This site poses a mixed chemical problem. The target is a bacterial thioredoxin-dependent peroxiredoxin, one of a family of enzymes that break down peroxides. Its N-terminal stretch offers greasy side chains (M1, L2, F4, L5), and L114, L115 and V116 form a second oily patch. Between them lie polar T49, exposed backbone around V51, and the positive charges of K54 and R119. A binder has to satisfy both oil and charge.

Target: MLSFLHGDPLQPGTEAPDFKLSDEQGKTVTLSELRGYNVVLIFYPADNTPVCRKQLCEFRDDWELAESKDTVVFGVNPGSGNSHSGFRDKLRLPFPLLVDNGSIVAGLYKSKGLLVNIRTVYVVGRDGRILYARRGKPTPSEVLAAAV

The starting binder is an 86-residue helical miniprotein. Helix 1 supplies most of the contacts: E9 and E12 form salt bridges with target R119, E12 also hydrogen-bonds to T49 and the backbone of V51, and L10, L13 and L16 add greasy contacts. Helix 2 touches L114 through T48, R51 and E55.

Starting binder: SSEEEEMEELIELVALTIKRVRQLRREFAAARGGGPEAQREVRRLRRTAIRGVREMIAALQRFRGHRTVRRHIRTLERLLRELKSD

Every structure and every shift in binding described here comes from computation; none has been checked by experiment. The starting binder is the first "current lead", and a design replaces it only if it is predicted to bind better.

### Design 1: E5M/E8I

Imagine a version of this binder that differs from the current lead only by E5M/E8I. How would its affinity for the target compare?

Prediction: Lower affinity than the current lead, which stays in place. In helix 1, E5 only grazes target K54, while E8 rests against V51. Neither M5 nor I8 keeps a steady contact, and neighboring E6 loses its packing on M1. Perhaps removing two negative charges near a lysine costs some attraction, but the pair can't be separated.

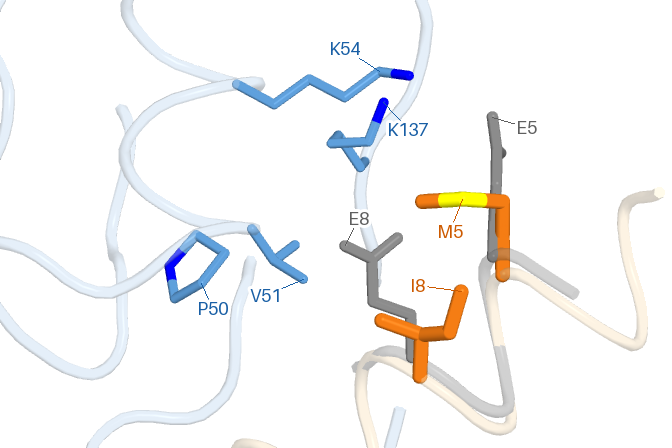
Binder mutations E5M and E8I near target P50, V51, K54 and K137, with old side chains in gray, new ones in orange and target residues in blue. Throughout, dashed lines are the polar contacts of just the one model drawn; the text follows the consensus of the predictions, so the two can differ.

### Design 2: E12M/R20K

Should E12M/R20K be avoided?

Prediction: Yes, binding drops, and by a lot. The current lead is kept. E12 sits mid-helix 1, bonded to T49, the V51 backbone and R119. M12 touches only N48 and T49, while K20 still covers L115 as R20 did. The likely reason is that methionine, being uncharged, cannot replace the glutamate's salt bridge. Nearby, E9 gains a hydrogen bond to T49 but loses its packing on R119.

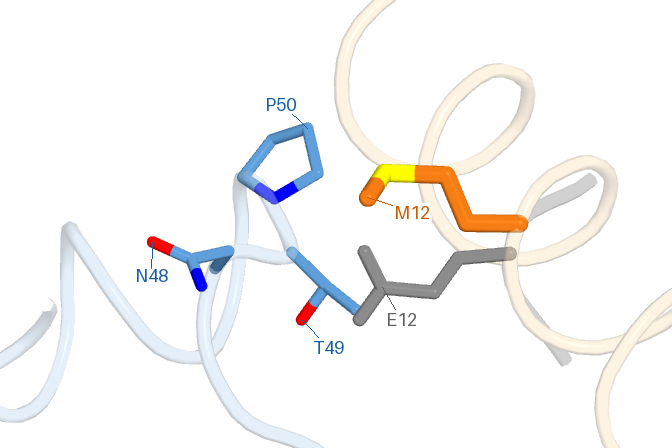
Binder mutation E12M near target N48, T49 and P50, with the old binder laid onto the new pose.

### Design 3: E8F/A59F

Would E8F/A59F leave the binder binding the target any differently from the current lead?

Prediction: No, essentially no differently, so the lead is unchanged. F8 keeps E8's contact with V51 and adds P50. On helix 2, A59 barely reaches L5, whereas F59 covers M1, F4 and L5. Against that, L13 lets go of P45 and T17 of L115. The new greasy contacts may simply be offset by those losses.

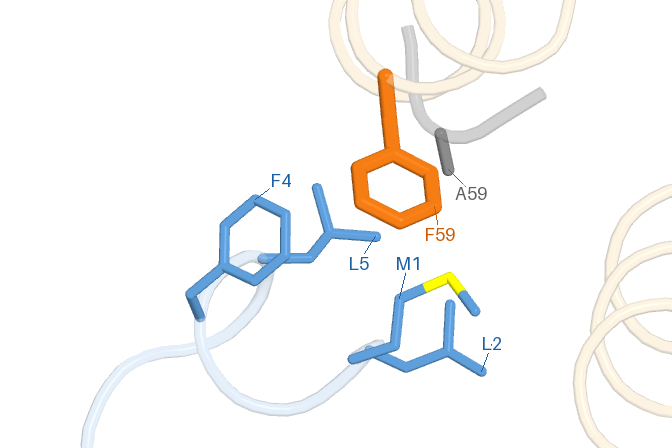
Binder mutation A59F beside target M1, L2, F4 and L5.

### Design 4: E6D/A49I

In a hypothetical where the current lead acquires E6D/A49I, which direction would binding move?

Prediction: Downward, most likely, and the lead carries on unaltered. D6, near the start of helix 1, retains both the hydrogen bond to the M1 backbone and the packing on M1. On helix 2, A49 had only brushed L115, and I49 finds no steady partner. R51 also loses its contact with L114. That loss may contribute, but the contacts don't show which mutation is responsible.

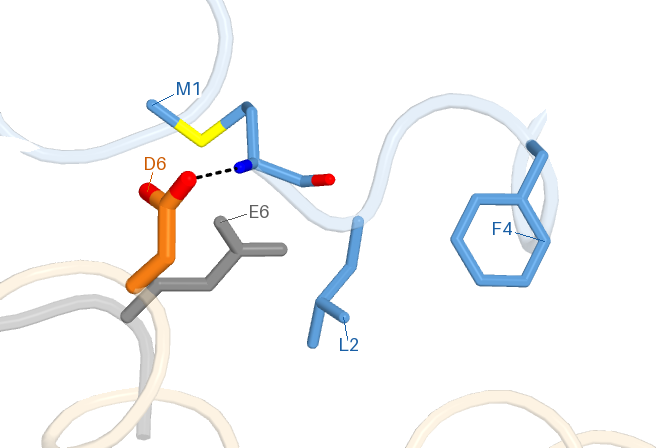
Binder mutation E6D beside target M1, L2 and F4.

### Design 5: E5L/E12N

True or false: the E5L/E12N variant binds the target less tightly than the current lead does.

Prediction: True, it binds much less tightly, and the lead holds. The model cannot settle on a placement for this variant, so there are no new contacts to read. What is at stake is clearer: E5 makes only a glancing contact with K54, while E12 has its full set of bonds to T49, V51 and R119. Asparagine is shorter and neutral, so it probably cannot restore the charge pairing.

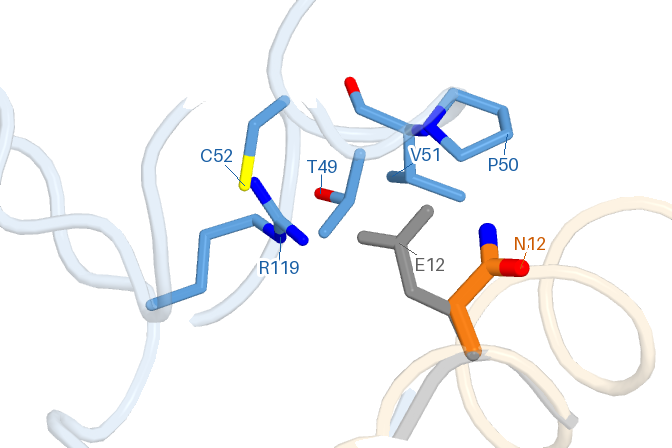
Binder mutation E12N near target T49, P50, V51, C52 and R119, with the variant laid onto the earlier design's pose.

### Design 6: R20L/R51K

Imagine a version of this binder that differs from the current lead only by R20L/R51K. How would its affinity for the target compare?

Prediction: Lower affinity than the current lead, which remains the reference. Yet the contact partners are the same: L20, toward the end of helix 1, still touches L115, and K51 on helix 2 still touches L114. The listed contacts therefore don't explain the drop, or say which mutation matters more.

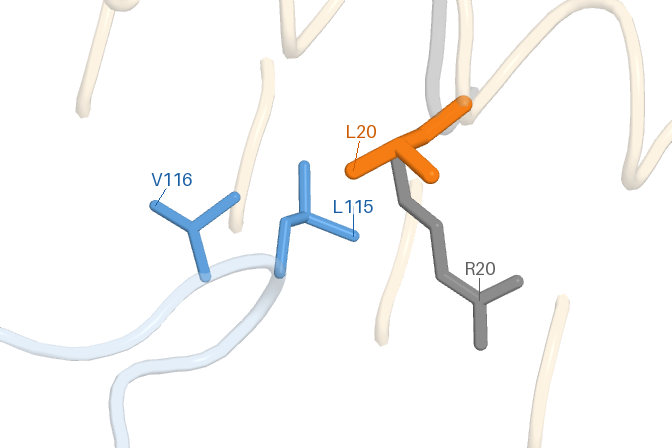
Binder mutation R20L beside target L115 and V116.

### Design 7: L10Y/E55K

Should L10Y/E55K be avoided?

Prediction: Not necessarily; it's neutral, and the lead is not replaced. L10 in helix 1 touches L2, and the larger Y10 reaches L5 as well. On helix 2, K55 keeps E55's contact with L114 and also gains L5. Both replacements can lie against greasy neighbors, yet the extra contact brings no predicted gain.

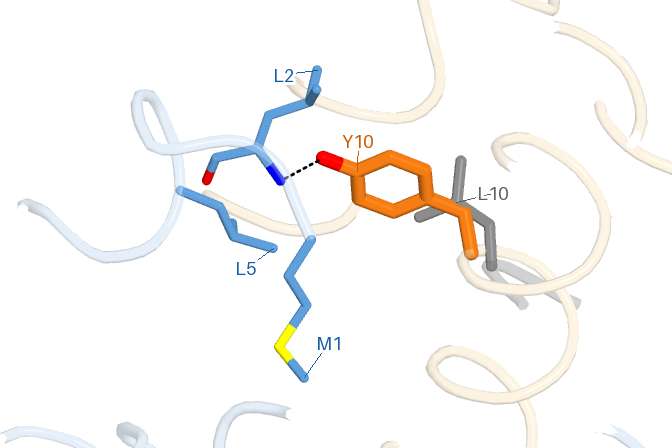
Binder mutation L10Y beside target M1, L2 and L5.

### Design 8: E9Q/T17F

Would E9Q/T17F leave the binder binding the target any differently from the current lead?

Prediction: Yes, more weakly, so the lead stands. E9 in helix 1 touches L2 and pairs with R119; Q9 gives up both and rests on G136 instead. F17 keeps T17's contact with L115. Around them, L13 swaps P45 for V116, and E8 leaves V51. Glutamine carries no charge, so the lost salt bridge is a plausible cause, though T17F may contribute.

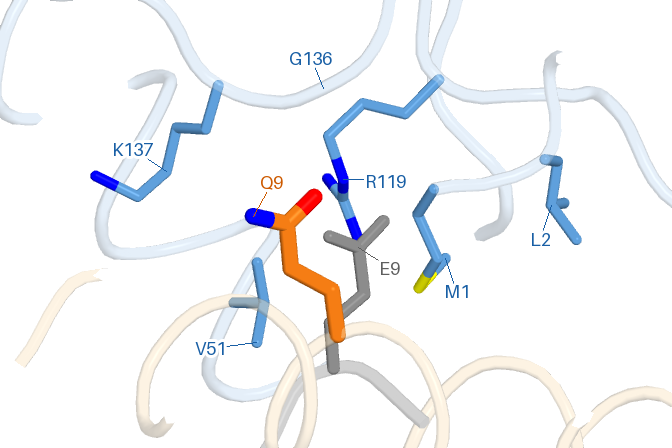
Binder mutation E9Q near target M1, L2, V51, R119, G136 and K137.

### Design 9: E9R/E12P

In a hypothetical where the current lead acquires E9R/E12P, which direction would binding move?

Prediction: Downward, most likely, and far. The same lead goes forward. The binder no longer has a reliable predicted position on the target. Both mutations remove a glutamate that pairs with R119. R9 would bring positive charge toward positive charge, and proline tends to disrupt a helix, so either could do harm; the design can't apportion blame.

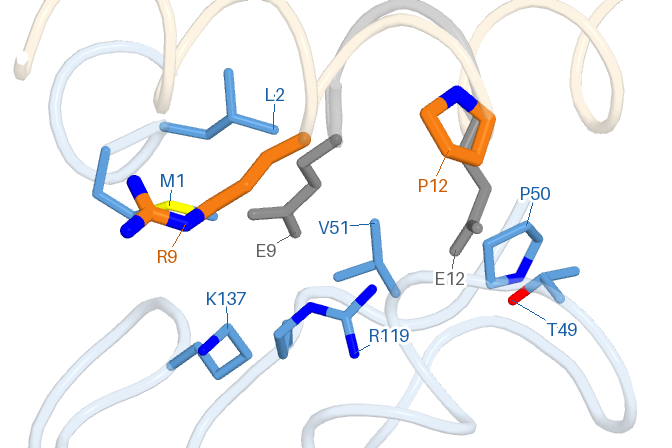
Binder mutations E9R and E12P near target M1, L2, T49, P50, V51, R119 and K137, with the variant laid onto the earlier design's pose.

### Design 10: E9N/A49K

True or false: the E9N/A49K variant binds the target less tightly than the current lead does.

Prediction: True, it binds less tightly, and the lead is retained. N9 merely skims V51, R119, G136 and K137, without E9's salt bridge. K49 has no steady contact, where A49 had a slight one with L115. E12 also loses its hydrogen bond to the V51 backbone, L13 its contact with P45, and T17 its contact with L115. A short, neutral asparagine is probably a poor partner for R119, but A49K remains a possible contributor.

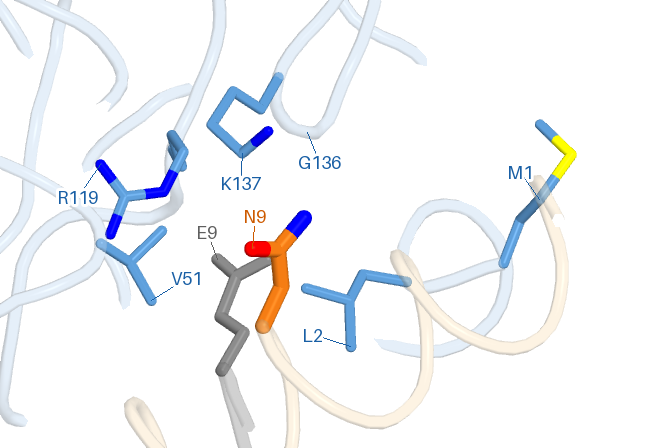
Binder mutation E9N near target M1, L2, V51, R119, G136 and K137.

### Design 11: L10A/T17H

Imagine a version of this binder that differs from the current lead only by L10A/T17H. How would its affinity for the target compare?

Prediction: Higher affinity than the current lead, so this design becomes the new one. A10 gives up L10's contact with L2. H17 touches L115, just as T17 did, but with a larger, aromatic side chain. L13 now reaches M1, while E6 leaves it. The bigger surface at position 17 may help, though the two mutations were not tested apart.

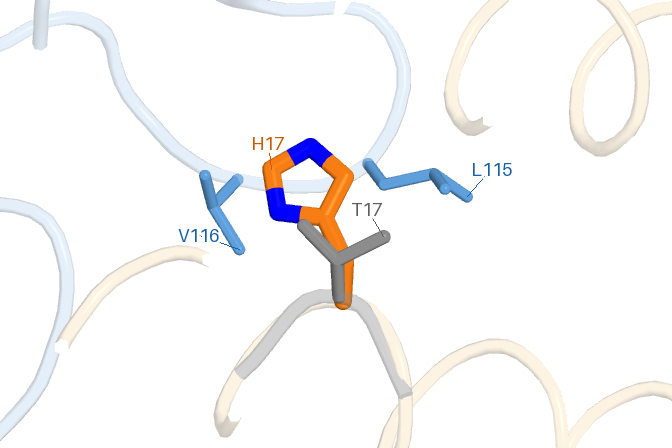
Binder mutation T17H beside target L115 and V116.

### Design 12: E8R/E9P

Should E8R/E9P be avoided?

Prediction: Yes, binding drops sharply, and the L10A/T17H design stays in the lead. There, E8 rests on V51, and E9 touches M1 and V51 while pairing with R119. With R8 and P9, no trustworthy placement emerges. Proline within the helix and the loss of two negative charges are both likely problems, inseparable here.

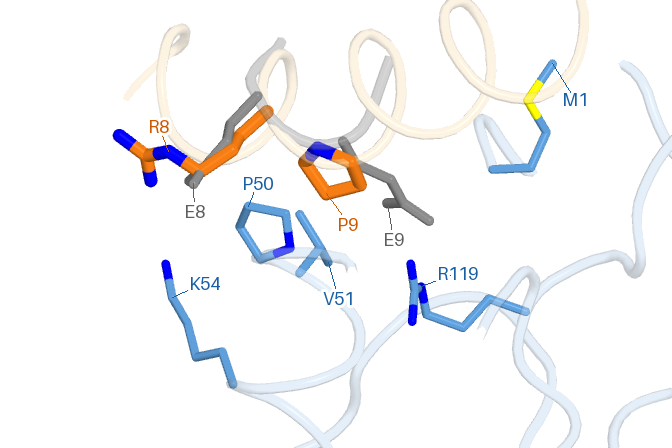
Binder mutations E8R and E9P near target M1, P50, V51, K54 and R119, with the variant laid onto the earlier design's pose.

### Design 13: E9V/E55W

Would E9V/E55W leave the binder binding the target any differently from the current lead?

Prediction: Yes, more weakly, and the lead does not change. V9 only skims V51 and R119, and the salt bridge is gone. W55, on helix 2, trades E55's contact with L114 for L5 and H6. Valine cannot pair with an arginine's charge, which probably hurts, but the tryptophan's share is unknown.

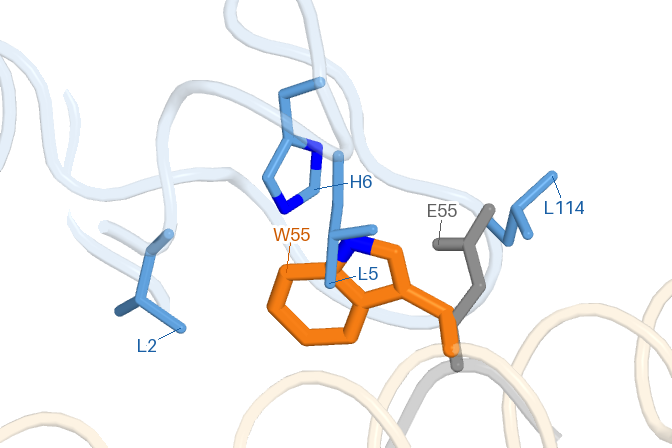
Binder mutation E55W near target L2, L5, H6 and L114.

### Design 14: R51I/A59S

In a hypothetical where the current lead acquires R51I/A59S, which direction would binding move?

Prediction: Downward, most likely, leaving the lead as it was. I51 still touches L114. S59 contacts L2, where A59 lightly brushed M1, L2, F4 and L5. E6 regains M1 as L13 loses it. A polar serine may suit this greasy corner less well, but the contacts don't settle the matter.

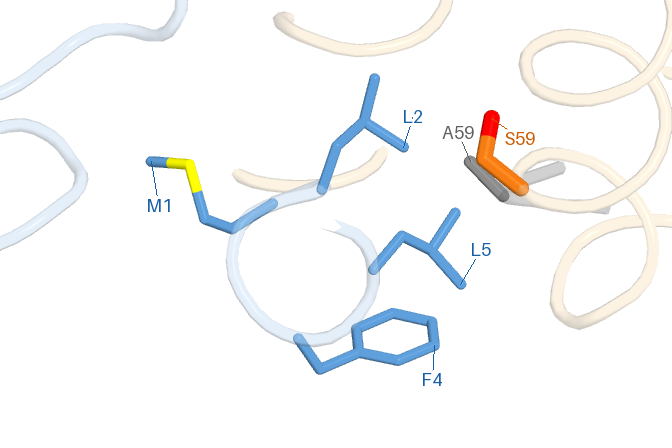
Binder mutation A59S beside target M1, L2, F4 and L5.

### Design 15: A10G/R51D

True or false: the A10G/R51D variant binds the target less tightly than the current lead does.

Prediction: False; it binds more tightly, and it takes over as the lead. The direct contacts give little hint of this. G10 just grazes M1, where A10 had no steady contact, and D51 only brushes L114, which R51 had packed against. Elsewhere, E55 gains L2 and E9 loses V51. Neither the contacts nor the pairing reveals the source of the gain.

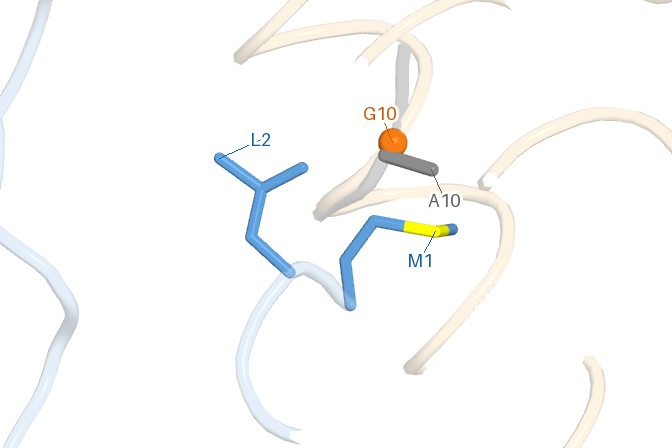
Binder mutation A10G beside target M1 and L2.

### Design 16: E9K/E12D

Imagine a version of this binder that differs from the current lead only by E9K/E12D. How would its affinity for the target compare?

Prediction: Much lower affinity than the current lead, which survives unchanged. The modelled complex again has no dependable arrangement. K9 puts a positive charge where E9 had paired with R119. D12 keeps the negative charge but is shorter than E12, so it may not reach the same partners. Either change could be costly.

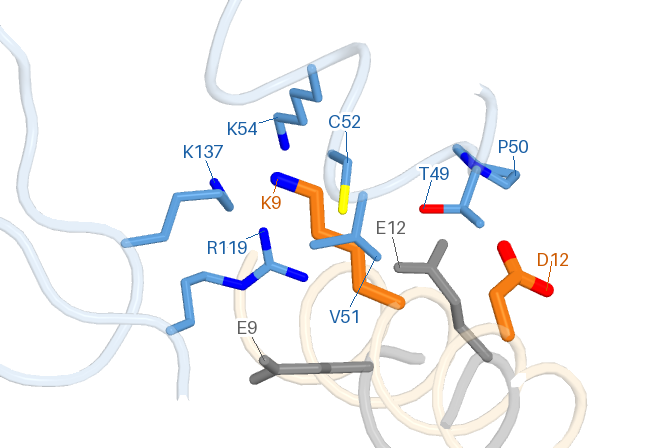
Binder mutations E9K and E12D near target T49, P50, V51, C52, K54, R119 and K137, with the variant laid onto the earlier design's pose.

### What this target wants from a binder

The overall best is the A10G/R51D design, which differs from the starting binder by L10G/T17H/R51D and is predicted to bind far more strongly.

Final binder: SSEEEEMEEGIELVALHIKRVRQLRREFAAARGGGPEAQREVRRLRRTAIDGVREMIAALQRFRGHRTVRRHIRTLERLLRELKSD

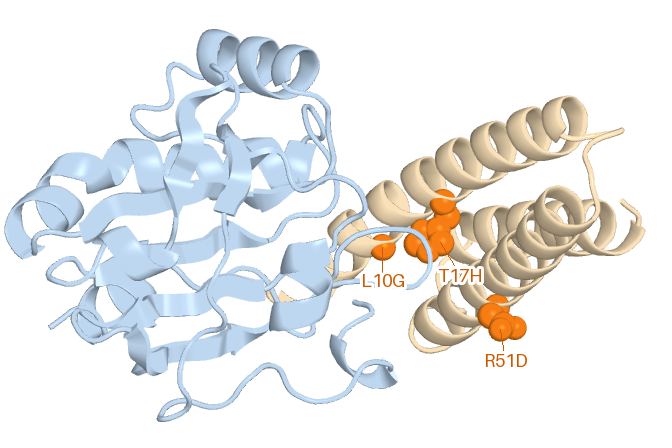
The whole final complex, with the target in pale blue, the binder in pale orange and the side chains changed from the start as orange spheres.

The predictions favor a negatively charged helix 1 facing R119. Position 12 looks most demanding: methionine, asparagine, proline and aspartate all come with large predicted losses, so a full-length glutamate is the safe choice. Position 9 also favors glutamate; neutral, positive and proline replacements all fall in weaker designs. These changes always came in pairs, so the evidence is consistent rather than isolated.

Around that charged center, the binder needs greasy contacts. L13 and L16 meet M1, L2, P45, A46 and T49 in the final model, though neither was varied. Position 17 should cover L115, and histidine appears in the improved designs. Position 10 tolerates small residues, despite its place near L2.

On helix 2, T48 touches L114, while E55 reaches L2, L5 and H6, with a hydrogen bond to H6. Aspartate at 51 belongs to the best design, whereas lysine and isoleucine there accompany weaker ones, for reasons the contacts leave open.

What to avoid, then, is proline inside helix 1, positive charge facing R119, and the assumption that more greasy contact means tighter binding: the larger side chains at positions 8, 10 and 59 added contacts without any predicted gain.